Substitutions in a nanobody against a HicA family toxin

The target is a type II toxin-antitoxin system HicA family toxin from Alphaproteobacteria.

Target sequence: MSRPDRLLDAMRSNPRDWRIDDVATVCAASGVACTPPRKGSHYKVKHQGMAEILTIPAHRPIKPIYIRALVRFIDAVRESET

Starting nanobody, numbered sequentially along the chain: EVKLVESGGGLVQPGGSLRLSCAASGRIFSRLYTGWYRQTPGKQRDLVAGITSLGLTEYGDSVKGRFTISRDNTKNTVYLQMNSLKPEDTAVYYCAADIILEDSGDWHEYWGQGTQVTVSS

Backbone model:
Amino acid sequence: MSRPDRLLDAMRSNPRDWRIDDVATVCAASGVACTPPRKGSHYKVKHQGMAEILTIPAHRPIKPIYIRALVRFIDAVRESET
Amino acid sequence: EVKLVESGGGLVQPGGSLRLSCAASGRIFSRLYTGWYRQTPGKQRDLVAGITSLGLTEYGDSVKGRFTISRDNTKNTVYLQMNSLKPEDTAVYYCAADIILEDSGDWHEYWGQGTQVTVSS
Repeated sequence: MSRPDRLLDAMRSNPRDWRIDDVATVCAASGVACTPPRKGSHYKVKHQGMAEILTIPAHRPIKPIYIRALVRFIDAVRESET
Repeated sequence: EVKLVESGGGLVQPGGSLRLSCAASGRIFSRLYTGWYRQTPGKQRDLVAGITSLGLTEYGDSVKGRFTISRDNTKNTVYLQMNSLKPEDTAVYYCAADIILEDSGDWHEYWGQGTQVTVSS
């Protein structure tokens, strides 16, 4: 199991105390764009197979519900690609 | 300026129901998250329920199955339906939201003024 896969599993098991760098790592591993804003402190998470765009405020700590939303998003991307 | 306005608090008997509303006004690009919190004197605010812009929800353990959070995007309003109320639900309830401002694109956390909920016979 790759390091990004272990990270995603850890987020799924416990969505507390994650940082934006962790978010970027799991996104990159799944071909999901994680784009910083031109201004402000919110990142956009998107993928061409998803109609929705997930927005995550990057200030620490990232609220657990945003991490749960991220895991849900990446899982949906992976399902659509199989 | 962005403002959150809570309503729907009051006095209710045990077993009763209340619906709290949190309306947002101002130049808002996006309301990413809205949470309901409650506080008794001398204690920290506890999360009661939260909802993201895409509809993902969370609940505190003591309110699961009794409270339901929902949103109406057309009215920029988030609701907390509180059923089967108990005396221990007595608190000041606060609405808070993670908001992206239209003019700056910056993220900010906003809080309402609080509304009292009292559950007593």

All structures and binding outcomes here are computed predictions, not laboratory measurements.

1. Binder L56, in CDR2, rests against the target's helical residues I65, R68 and A69. What verdict describes the predicted effect of L56D on binding? Decline. The variant cannot be placed reliably on the target. Aspartate probably loses more in nonpolar packing than it gains from the arginine nearby.

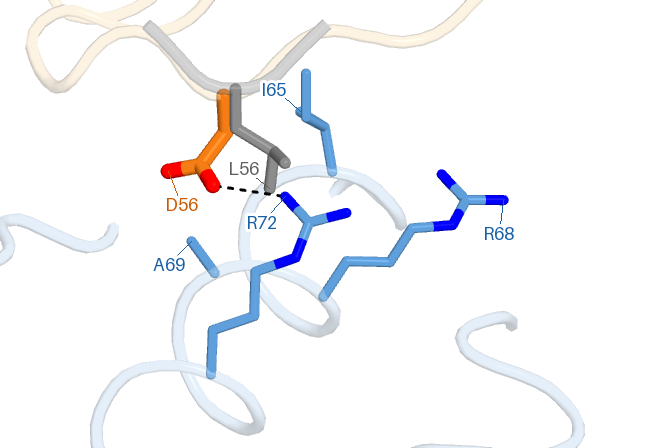
L56D beside target I65, R68, A69 and R72, with the old side chain gray, the new one orange and target residues blue. Throughout, dashed lines are the polar contacts of just the one model drawn; only those that persist from model to model count as bonds in the text.

2. Binder T52, also in CDR2, touches target I65. Does T52W tend to improve or spoil binding? It is predicted to spoil it badly. No dependable pose emerges, perhaps because the bulky indole cannot fit against the helix.

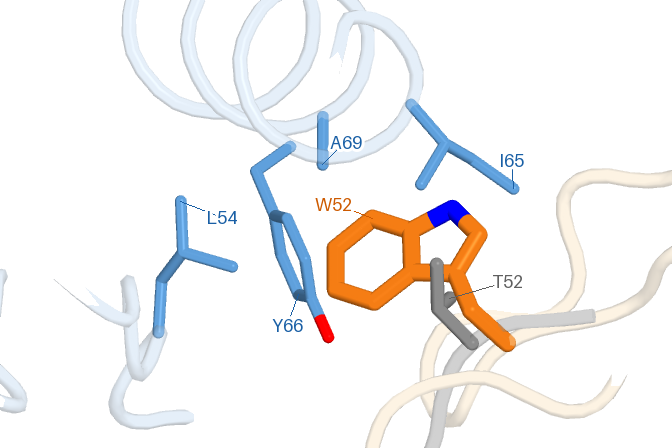
T52W with target L54, I65, Y66 and A69.

3. Binder L32 in CDR1 lies against target T55, P57 and Y66, binder T57 in CDR2 makes a backbone hydrogen bond to target R68, and binder S104 in CDR3 grazes target K39. What is the verdict on L32R/T57W/S104W? Very unfavourable, with much weaker predicted binding. The pose is uncertain. Burying a charge at position 32 could be costly, but the three effects cannot be separated.

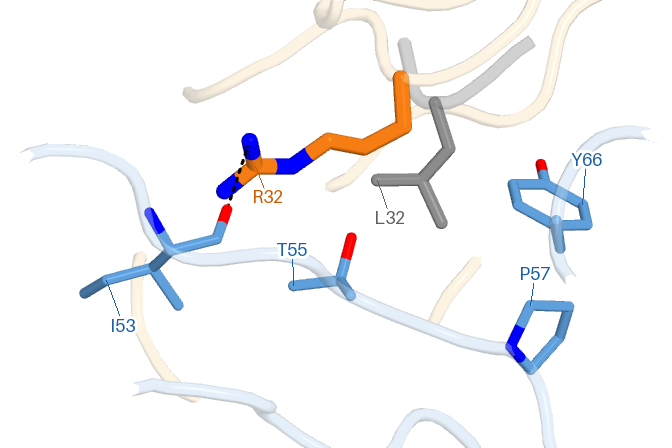
L32R with target I53, T55, P57 and Y66.

4. Binder E109, in CDR3, forms a salt bridge with target K63. How does E109Y look for binding? Poor: modelled binding deteriorates. There is no reliable pose to inspect, but neutral tyrosine presumably forfeits the charge attraction to the lysine.

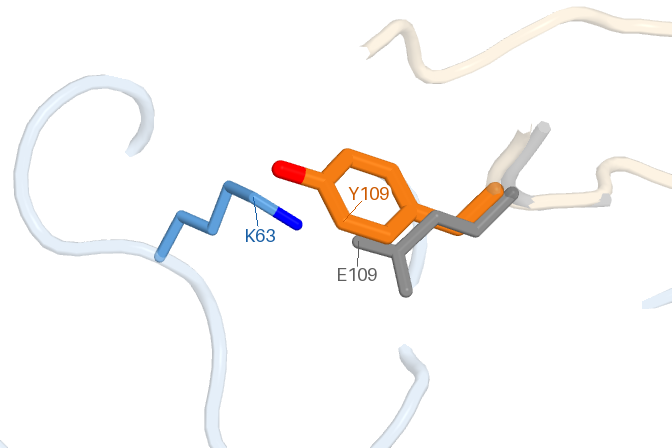
E109Y with target K63.

5. Binder E58 in CDR2 touches target I65. In CDR3, D98 pairs with the charge of target K63 and hydrogen-bonds to target Y66, while W107 covers target P57 and H59. What is expected of binding with E58Y/D98K/W107V? Decline, and a steep one. No convincing complex forms in the model. The new lysine may repel target K63, though either other substitution could contribute.

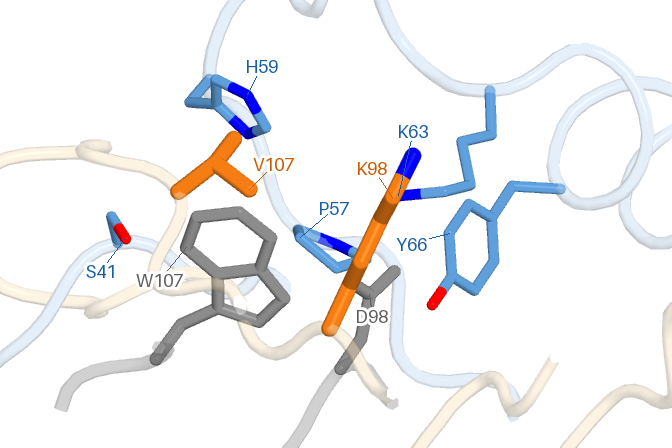
W107V and D98K laid onto the earlier design's pose, with target S41, P57, H59, K63 and Y66.

6. Does D98Y alone, replacing the binder's partner for target K63 and Y66, help or harm binding? It is predicted to harm it greatly, so the starting nanobody remains the best design so far. The variant's placement is unresolved. A short acid probably serves both target residues in a way a large neutral ring cannot.

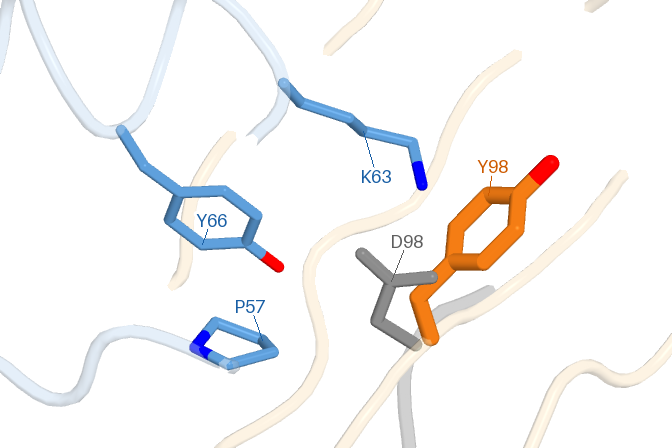
D98Y laid onto the earlier design's pose, with target P57, K63 and Y66.

7. Binder W107 sits against P57 and H59 of the target. What is the verdict on W107Y? Favourable: predicted binding improves, and the substitution is carried forward. Tyrosine meets the same two residues, suggesting that a smaller aromatic ring suffices, but the contacts do not explain the gain.

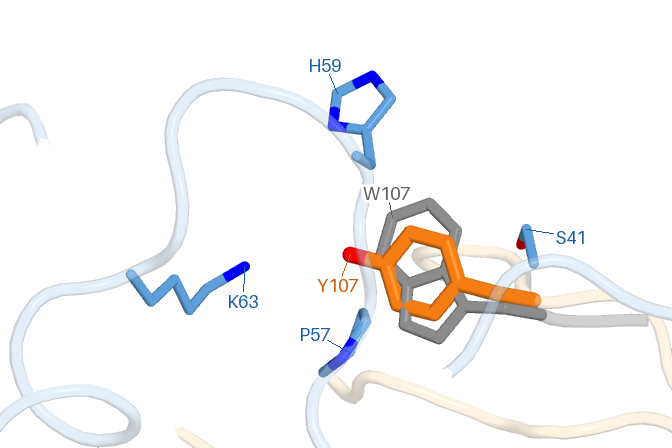
W107Y with target S41, P57, H59 and K63.

8. Binder T57 holds target R68 through a backbone hydrogen bond. How does T57L look? Unremarkable, with computed binding about the same, so threonine stays. Leucine keeps the bond, which plausibly has no need of the threonine side chain.

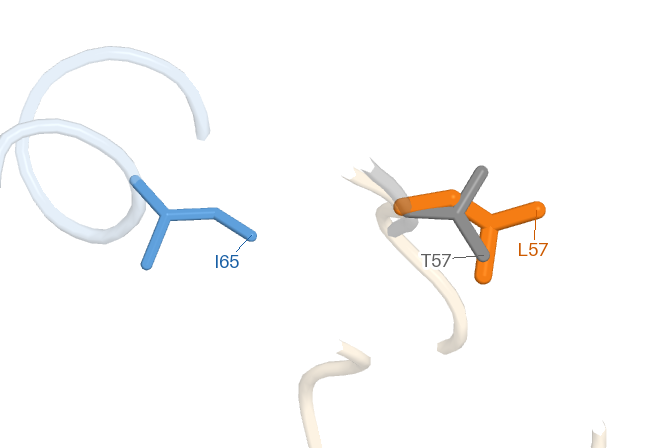
T57L with target I65.

9. Binder T52 offers target I65 a small, partly polar side chain. Which word sums up the predicted binding consequence of T52I? Improvement. Isoleucine reaches target Y66 as well as I65, and joins Y107 in the best design so far. It keeps threonine's branched shape and probably adds nonpolar contact without the crowding of tryptophan.

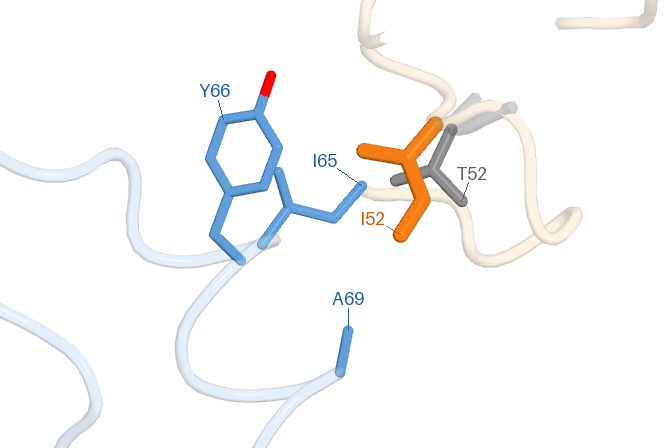
T52I with target I65, Y66 and A69.

10. Binder Y107 rests on target P57 and H59. With I52 now in the binder, does the reversal Y107W improve or spoil binding? It seems to do neither in the prediction, and tyrosine stays. Tryptophan keeps both contacts and adds packing with target H42 and hydrogen bonds to target S41, while binder D106 engages target G40 and S41. Why these additions bring no benefit is unclear.

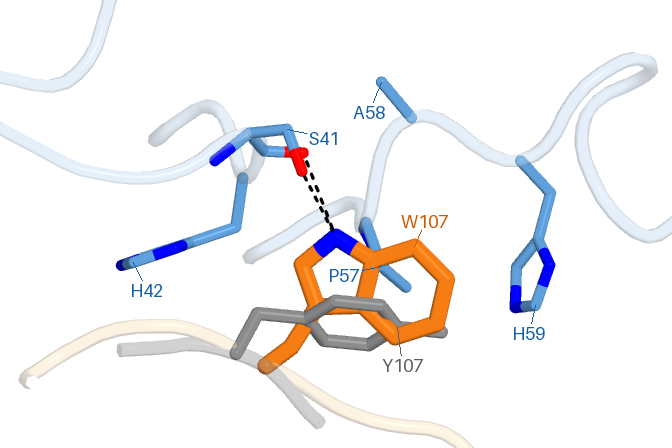
Y107W with target S41, H42, P57, A58 and H59.

11. Binder Y33 in CDR1 nestles against target K63, I65 and Y66, binder G50 in CDR2 skims target I65, and binder D98 bonds to target K63 and Y66. What is the verdict on Y33R/G50R/D98M? Strongly unfavourable, with far weaker modelled binding. The nanobody adopts another pose: its R33 hydrogen-bonds to target H42 and Y66, its M98 meets target H42 and T55, and its R50 lies near target K63. Losing an acid while adding positive charges probably suits that lysine poorly, though no single substitution can be blamed.

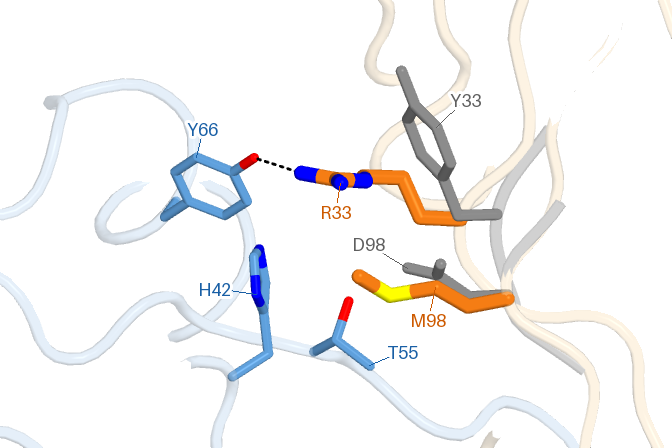
Y33R and D98M, with the old binder laid onto the new pose beside target H42, T55 and Y66.

12. Binder D106, in CDR3, only brushes target K39 and G40. How does D106E look for binding? Unremarkable: the prediction hardly moves, and aspartate stays. Glutamate finds no lasting contact, so its extra reach apparently goes unused here.

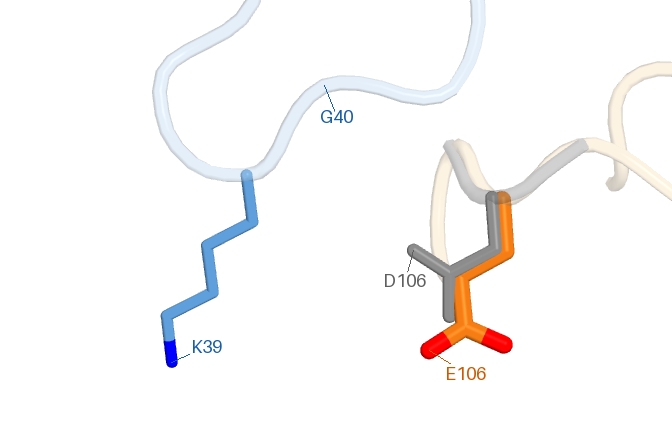
D106E with target K39 and G40.

13. Binder L32 now contacts target T55 and P57, binder L56 lies along target I65, R68, A69 and R72, and binder E109 scarcely reaches target K63. What does L32H/L56Y/E109R do to predicted binding? Weakens it, severely. No trustworthy pose results. Disturbed packing at either leucine site, or repulsion from target K63, could be responsible.

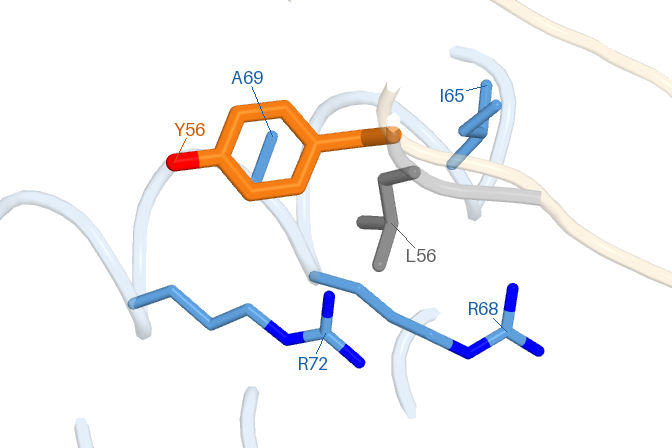
L56Y with target I65, R68, A69 and R72.

14. Binder G50 lies just within reach of target I65, while in CDR3, I100 leans on target H42 and Y107 on target P57 and H59. Does G50L/I100L/Y107G tend to improve or spoil binding? It is expected to spoil it badly. Binder L50 meets target I65, but L100 has no stable partner and G107 only grazes target H42. Elsewhere, binder E58, D98 and D103 gain polar contacts with target R68, H42 and K44 respectively, while binder L32 leaves target P57 and binder Y33 and E58 leave target I65. The lost packing probably outweighs the gains, with each substitution's share unknown.

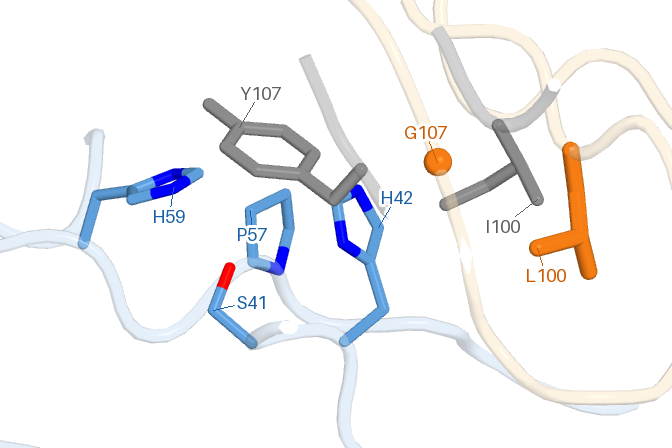
Y107G and I100L with target S41, H42, P57 and H59.

15. Binder T57 still has its backbone hydrogen bond to target R68. What is the verdict on T57R? Unfavourable, with weaker predicted binding. The bond disappears and arginine only skims target I65 and R68, although binder E58 gains a salt bridge to the latter. Since leucine is tolerated, positive charge near the target's arginine may be the trouble.

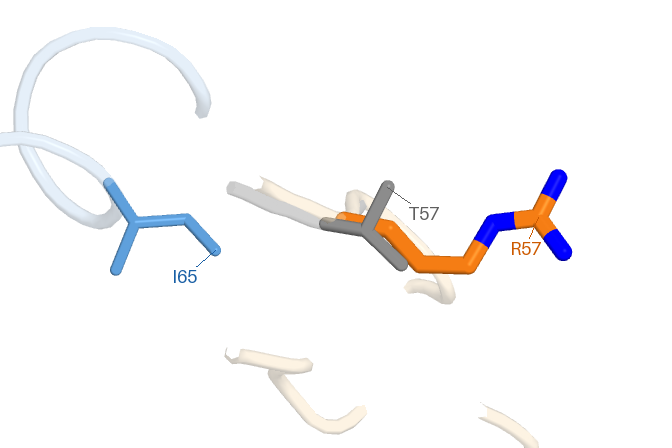
T57R with target I65.

16. Binder L32 presses against the target strand at T55 and P57. How does L32I look? Neutral, with modelled binding essentially unchanged, so leucine stays. Isoleucine touches the same pair, suggesting that either nonpolar shape fits.

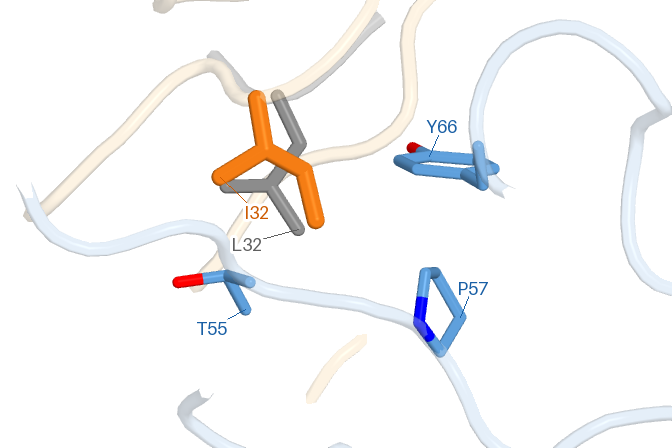
L32I with target T55, P57 and Y66.

17. In the binder's CDR3, S104 has no consistent partner, D106 brushes target K39 and G40, and Y107 covers target P57 and H59. What verdict describes the predicted effect of S104D/D106E/Y107W on binding? Improvement, and all three are kept. Binder D104 makes a backbone hydrogen bond to target R38, and E106 lies against target K39 and S41, hydrogen-bonding to the serine. Binder W107 contacts target S41, P57 and H59, with a backbone hydrogen bond to that same serine. Acids plausibly suit this basic loop. D106E and Y107W are each neutral alone, and S104D is never tried alone, so the gain may come from S104D or from the combination.

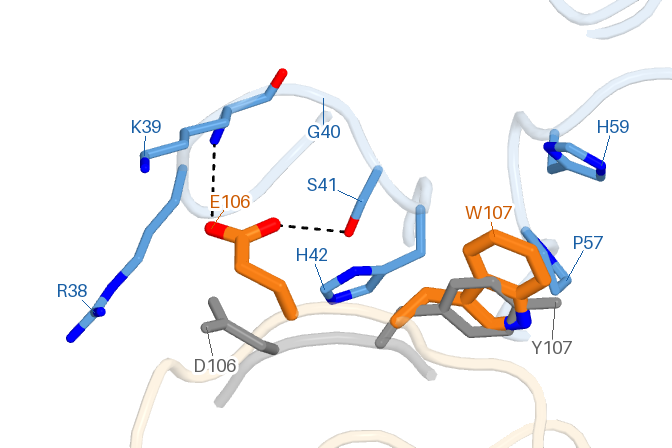
Y107W and D106E with target R38, K39, S41, H42, P57 and H59.

The best design overall differs from the start by T52I/S104D/D106E, with tryptophan back at position 107. It has a confidently modelled interface and is predicted to bind far better than the starting nanobody.

Final sequence: EVKLVESGGGLVQPGGSLRLSCAASGRIFSRLYTGWYRQTPGKQRDLVAGIISLGLTEYGDSVKGRFTISRDNTKNTVYLQMNSLKPEDTAVYYCAADIILEDDGEWHEYWGQGTQVTVSS

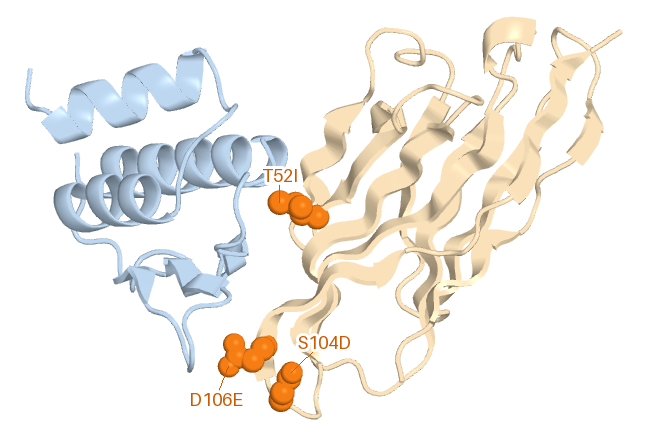
The whole final complex, with the target pale blue, the binder pale orange and the side chains that differ from the start as orange spheres.

Against this target, the predictions favour nonpolar side chains of moderate size on the helix around I65, Y66 and A69, supplied by binder I52 and L56 alongside the ring of Y33. Binder position 32 takes leucine or isoleucine against target T55 and P57. Binder L54 lies on target E52 and L54, and binder I100 on target H42, though neither is tested alone.

In CDR3, they favour aspartate at 98 for target K63 and Y66, glutamate at 109 near the same lysine, and tyrosine or tryptophan at 107 over target P57 and H59. Binder D104, E106 and W107 are favoured as a set along the target loop from R38 to S41.

They disfavour a very bulky residue at binder position 52, an acid at 56, arginine at 57 and tyrosine in place of either acid near target K63. Combinations that bring positive charge toward that lysine or strip the ring from position 107 also fare badly.